# Designing a nanobody against a Phytoplasma DUF2963 protein

The target is a DUF2963 domain-containing protein from Phytoplasma.

Target sequence: MKTIIKEFIDDYGIKVVQEFDKITGHIIKATYYKDDEKIIYYRSDKTIDCIIESVKNTSFTFQEVFYQADGKTIDYIESYERDIDKLIKETYYKSDGKTIDYIKEYDGEDSARILLKKTYYYDDGTIKKIINFWNQ

Starting nanobody, numbered sequentially: QVQLQESGGGLVQAGGSLRLSCAASGSIISKYPVTWYRQAPGKQREWVATMRRSGRLLYASSVEGRFTLSRDNAKNTVYLQMNSLKPEDTAVYYCNLDGRDVDYWGQGTQVTVSS

Computed backbone of the complex, before any changes:
Amino acid sequence: MKTIIKEFIDDYGIKVVQEFDKITGHIIKATYYKDDEKIIYYRSDKTIDCIIESVKNTSFTFQEVFYQADGKTIDYIESYERDIDKLIKETYYKSDGKTIDYIKEYDGEDSARILLKKTYYYDDGTIKKIINFWNQ
Amino acid sequence: QVQLQESGGGLVQAGGSLRLSCAASGSIISKYPVTWYRQAPGKQREWVATMRRSGRLLYASSVEGRFTLSRDNAKNTVYLQMNSLKPEDTAVYYCNLDGRDVDYWGQGTQVTVSS
């Protein structure tokens, strides 16, 4: 893969590293070196695919936000423990990207991702249905 | 009413291959994430692989490089190609299709890997 790297300090004093496809010139990735690191991945049409937040000076992601095709509306969020590679839950949103549709909760060692339960919500945020996989 | 049917399980020796199918009634397989889970005797149901609505493929670390997801939209079916099978892959495999008010599971297909 052939890429071009640009590095600079932004107006807020944050180190930014940008990666571009050498052939198309399109942005692929942007990393912001803050207290927690923020990484933006882009699709080939330059819309945002996902935004990753990682614990500073580690490779441990604690949050990843995925966007719908418009690159602006949230599709779902993966939430991890801060200090280990352990998925805690996935939060899925309705098409508006604001109203929670359902949440899947996980446990597991060594990234095994054991499905514990799924919770569905009404549009007003009250619980509609819970499906437990614990003790099954 | 959507129905899911897993198929393609069976008995195979270690190092062998199987292809599982998850067929949906109706043309909805591409509208929702399709996830494979597995459950071995005495264990809880474990995530194996997901095909996201975008077509992005995700795999558990225990199967990455050996299992491959694919989709046939004309047949409304998602496939799980399982290569280099190990005894620890022995489980009932379930496909799941979920979204708003959608939580469909098949009845599962047994995969048994002998040494």

All structures and effects on binding here are computed estimates, untested by experiment.

## Charged residues in CDR2 and CDR3

Problem: Would D101G, in the binder's CDR3, tighten or loosen the grip on the target?

Solution: Neither, by prediction. The binder has no reliable pose with or without this acidic side chain, and the starting sequence remains the working design.

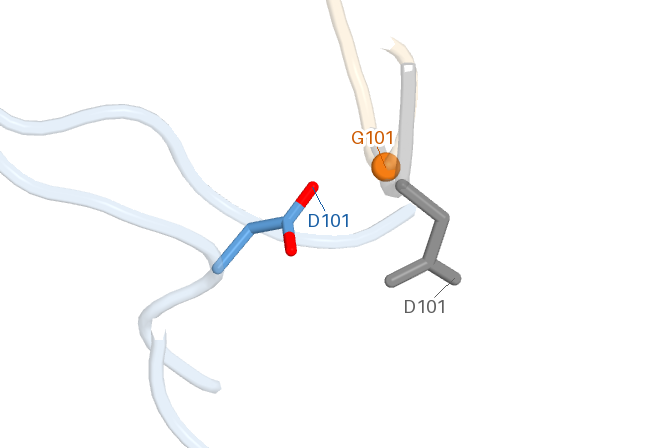
D101G near target Asp101, with the old binder laid onto the new pose (old side chain gray, new orange, target residues blue). Each close-up shows one of several predicted models, with close polar atoms joined by dashes; the text counts only contacts that most of the models share.

Problem: Does R52V, in CDR2, strengthen the binder's hold?

Solution: No, predicted binding stays roughly where it was. Trading a long cation for a small hydrophobic group leaves the pose unsettled, and the change is dropped.

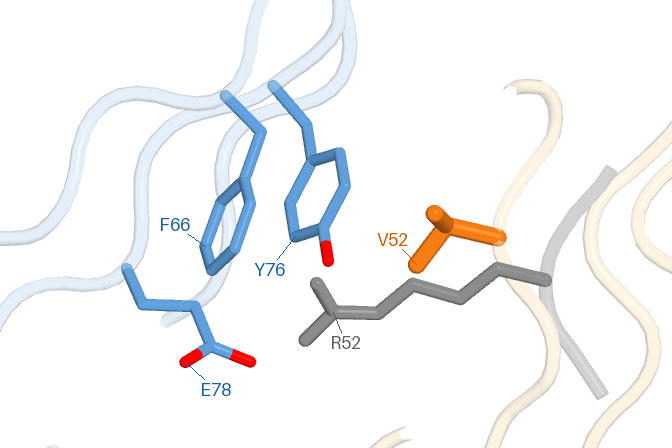
R52V with target Phe66, Tyr76 and Glu78.

Problem: What does R53K, in CDR2, do to binding?

Solution: Nothing notable is predicted. Lysine keeps the positive charge but only grazes target Asp75. The working design retains arginine.

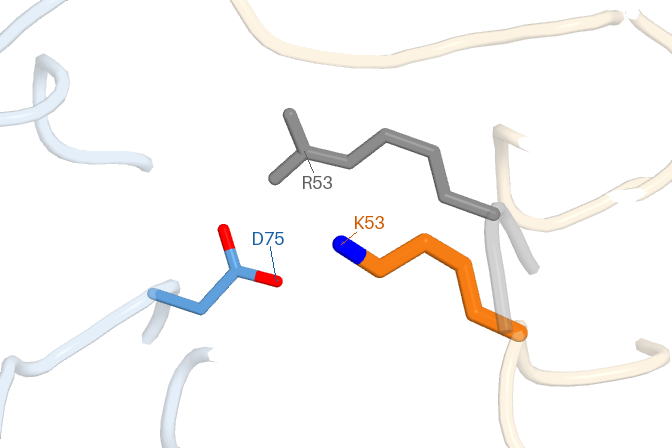
R53K with target Asp75.

Problem: Does D98V, in CDR3, favour or disfavour binding?

Solution: It does neither in the model and is set aside. Neither version docks convincingly, so there are no contacts to compare.

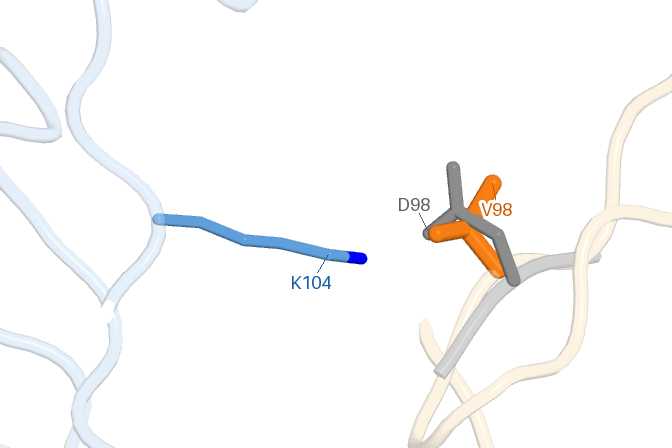
D98V near target Lys104, with the old binder laid onto the new pose.

Problem: Should R56Y, in CDR2, be avoided?

Solution: Not necessarily; it is predicted to be neutral. An aromatic ring in place of the charge still yields no dependable pose, and arginine stays.

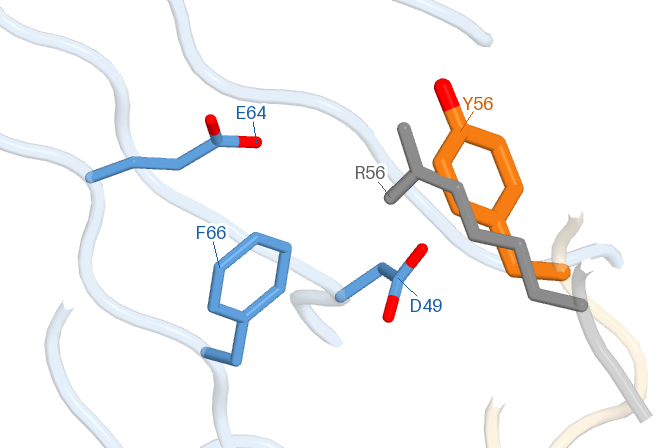
R56Y with target Asp49, Glu64 and Phe66.

## Across the three loops

Problem: Would P33A in CDR1, S54N in CDR2 and D103E in CDR3 together tighten or loosen the grip?

Solution: Tighten it, by prediction, and this candidate becomes the working design. A defined pose emerges. Binder Asn54 rests against target Asp49 and hydrogen-bonds to it. Binder Glu103 forms a salt bridge with target Lys118 and a hydrogen bond with target Tyr120, packing against both, while binder Ala33 makes no consistent contact. The longer polar side chains may reach their partners better, but no single change can take the credit.

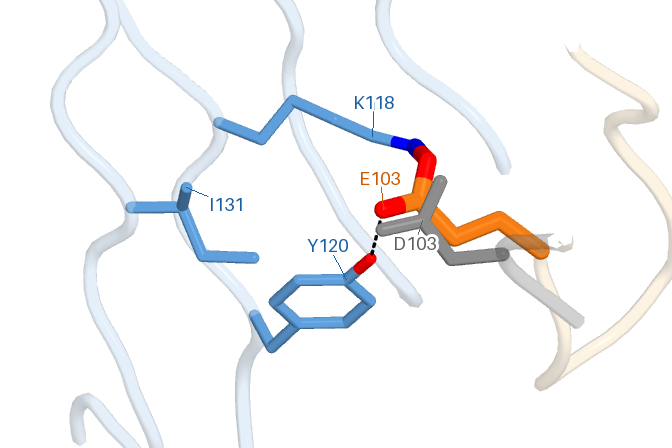
D103E near target Lys118, Tyr120 and Ile131, with the old binder laid onto the new pose.

Problem: Does V102L, in CDR3, strengthen the binder's hold?

Solution: No, predicted binding gets weaker, so valine stays. Binder Val102 only brushes target Asp101 and Tyr102, yet with leucine the pose becomes uncertain. Such faint contacts do not explain the loss.

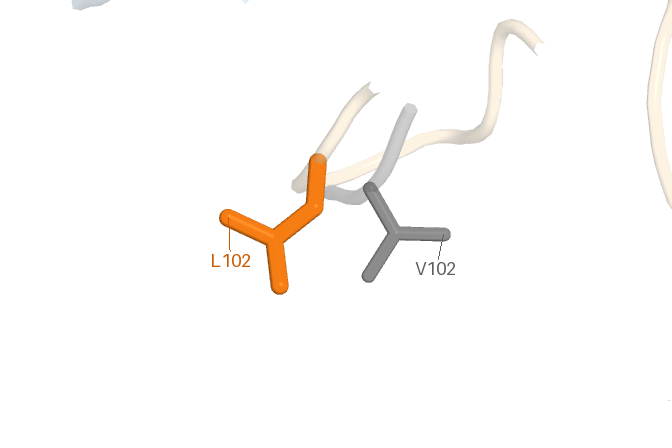
V102L, with no target residue close enough to draw.

Problem: What does R53S, in CDR2, do to binding?

Solution: It greatly weakens predicted binding and is rejected. Binder Arg53 forms a salt bridge with target Asp75, which short, neutral serine cannot replace. The defined pose disappears, suggesting that this charge pair helps anchor it.

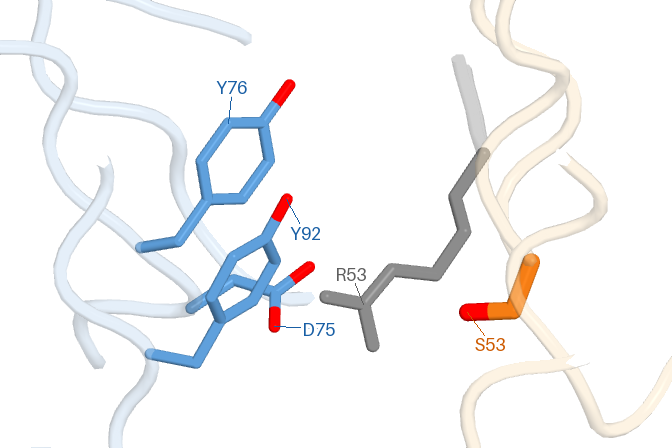
R53S with target Asp75, Tyr76 and Tyr92.

Problem: Does V102I, in CDR3, favour or disfavour binding?

Solution: It disfavours binding in the model and is dropped. Valine's light touch on target Asp101 and Tyr102 again gives way to an uncertain pose. Isoleucine and leucine each add one carbon, so the loop may tolerate little extra bulk here.

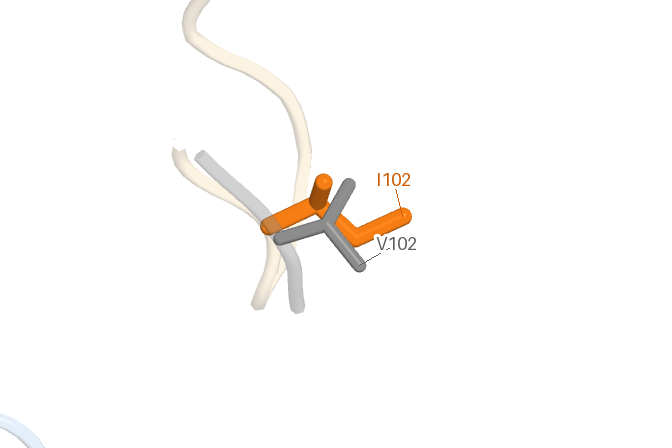
V102I laid onto the earlier design's pose, with no target residue close enough to draw.

## Along CDR2 and into CDR3

Problem: Should L57A, in CDR2, be avoided?

Solution: No, it greatly boosts predicted binding and joins the working design. Neither side chain contacts the target steadily, but the pose shifts. Binder Arg53 now packs against target Tyr76, binder Asp98 meets target Lys104, and binder Gly99 gains a backbone hydrogen bond to target Lys118. Meanwhile, the binder's framework Tyr37 loses hydrogen bonds to target Lys104 and Tyr106 and its contact with target Leu115. The smaller residue probably acts indirectly, letting the loops seat better.

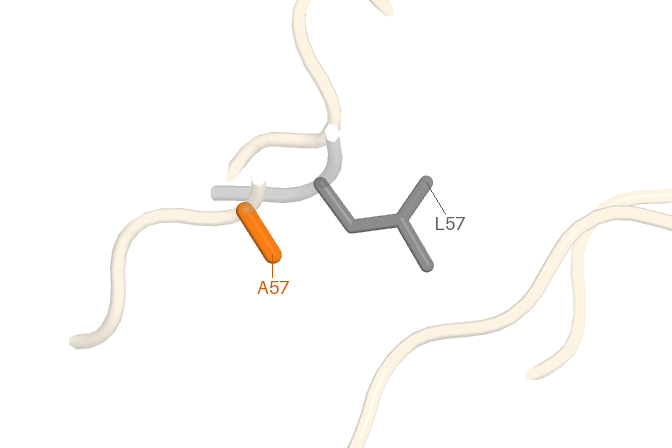
L57A, with no target residue close enough to draw.

Problem: Would R52Y in CDR2, with R100P and D101V in CDR3, tighten or loosen the grip?

Solution: Loosen it sharply, by prediction, so the candidate is discarded. In the working design, binder Arg52 forms salt bridges with target Glu64 and Glu78 and lies against target Phe66. Binder Arg100 pairs with target Asp101, packs against target Tyr102 and Tyr120, and makes a backbone hydrogen bond to the latter. Binder Asp101 merely skims that same tyrosine. The candidate has no reliable pose. Losing both arginines is a plausible cause, though the three changes cannot be separated here.

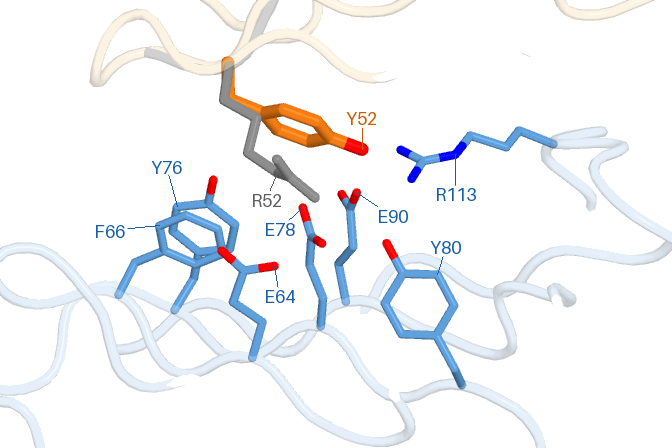
R52Y laid onto the earlier design's pose, with target Glu64, Phe66, Tyr76, Glu78, Tyr80, Glu90 and Arg113.

Problem: Does R52L alone strengthen the binder's hold?

Solution: No, predicted binding gets far weaker, and arginine stays. Leucine could suit target Phe66 but cannot pair with target Glu64 and Glu78, and the pose is no longer clear. Charge seems important here. R52V probably looks neutral only because the starting design has no settled pose to lose.

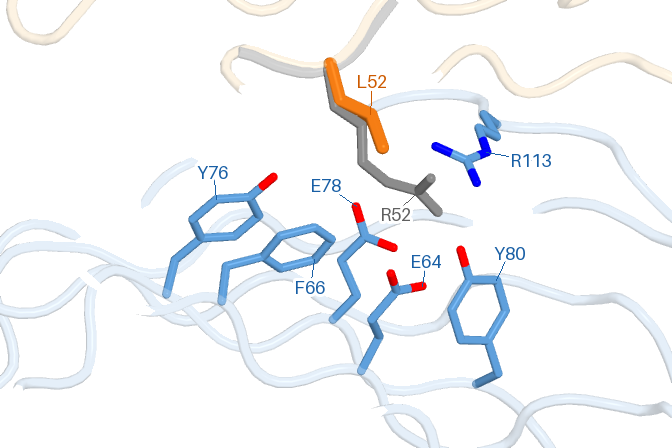
R52L laid onto the earlier design's pose, with target Glu64, Phe66, Tyr76, Glu78, Tyr80 and Arg113.

Problem: What do T50S and L58P in CDR2, with G99T in CDR3, do to binding?

Solution: They weaken predicted binding, and none is kept. Binder Thr50 and Leu58 lightly touch target Arg113, the leucine also grazing target Tyr80; their replacements make no lasting contact. Binder Thr99 preserves the backbone hydrogen bond to target Lys118. Elsewhere, binder Arg100 stops packing against target Tyr120, although binder Gln44 gains contact with target Ile114 and binder Asp98 no longer sits near the like charge of target Glu90. These mixed effects single out no culprit.

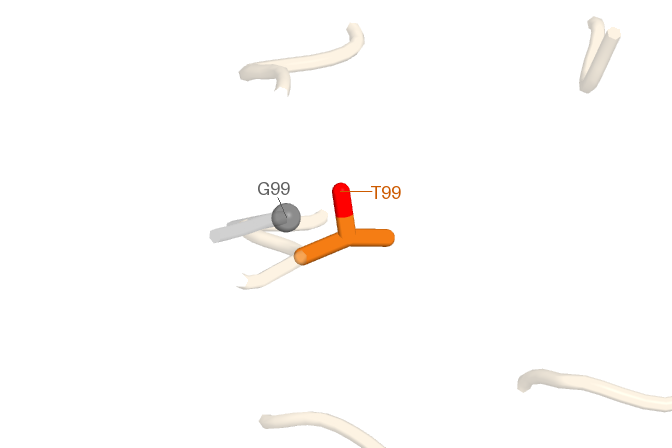
G99T, with no target residue close enough to draw.

## CDR1 and CDR3

Problem: Does I29P, in CDR1, favour or disfavour binding?

Solution: It strongly favours binding in the model and is carried forward. Neither residue contacts the target consistently, so proline may work by shaping the loop. Binder Lys31 gains a salt bridge with target Asp75, and binder Arg52 and Arg53 settle against target Glu78 and Tyr92, respectively. Binder Asp98 is no longer close to the like-charged target Glu90, while binder Gly99 loses its backbone hydrogen bond to target Lys118.

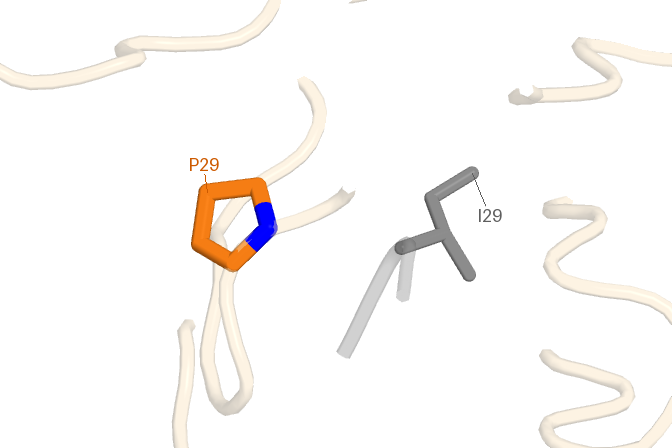
I29P, with the old binder laid onto the new pose and no target residue close enough to draw.

Problem: Should D101H, in the binder's CDR3, be avoided?

Solution: Yes, predicted binding drops steeply, so aspartate stays. Binder Asp101 hardly touches target Tyr120, whereas histidine hydrogen-bonds to target Asp75 and packs against it and target Tyr92. These contacts belong to a different pose and may compete with binder Lys31 and Arg53 for that patch. Extra contacts at one residue need not improve the whole interface.

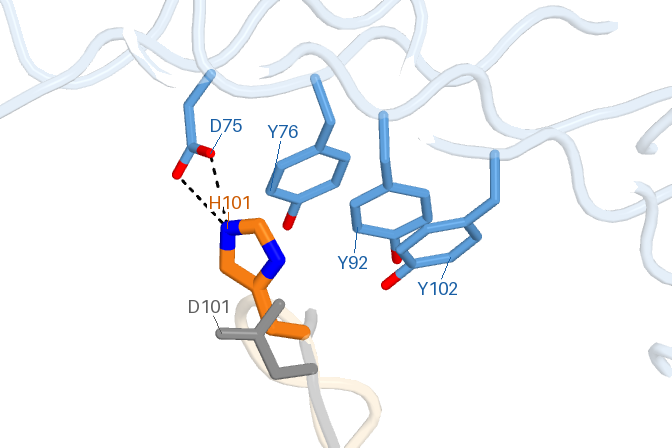
D101H near target Asp75, Tyr76, Tyr92 and Tyr102, with the old binder laid onto the new pose.

## The whole interface

The best design carries I29P, P33A, S54N, L57A and D103E. It has a confidently modelled interface and is predicted to bind far better than the start.

Final sequence: QVQLQESGGGLVQAGGSLRLSCAASGSIPSKYAVTWYRQAPGKQREWVATMRRNGRALYASSVEGRFTLSRDNAKNTVYLQMNSLKPEDTAVYYCNLDGRDVEYWGQGTQVTVSS

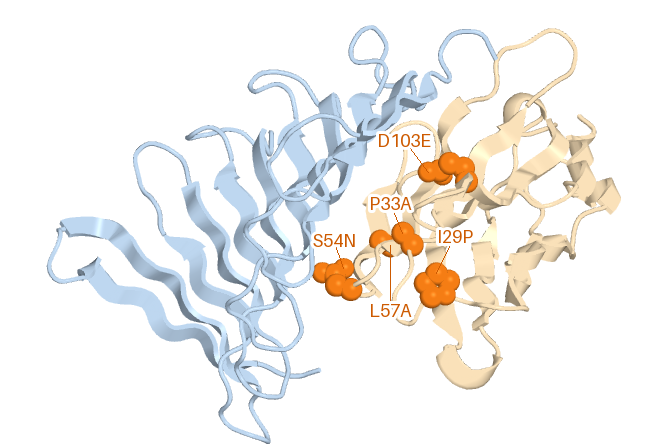
The final complex, with the target pale blue, the binder pale orange and side chains that differ from the start as orange spheres.

The predictions favour a binder that matches the charges on the target's strands while packing against their aromatic residues. Arginines at binder positions 52 and 53 have the clearest support: the first pairs with target Glu64 and Glu78, and the second joins binder Lys31 at target Asp75. Binder Arg100 pairs with target Asp101, and polar binder Asn54 hydrogen-bonds to target Asp49.

Target Lys104 and Lys118 call for acidic partners, supplied by binder Asp98 and Glu103. Binder Trp47 and Arg56 add packing against target Arg113 and Tyr41, respectively.

Away from direct contact, the predictions favour proline at binder position 29 and alanine at 57. They argue against stripping the charge from binder Arg52 or Arg53, enlarging binder Val102, placing histidine at binder position 101, or combining T50S, L58P and G99T.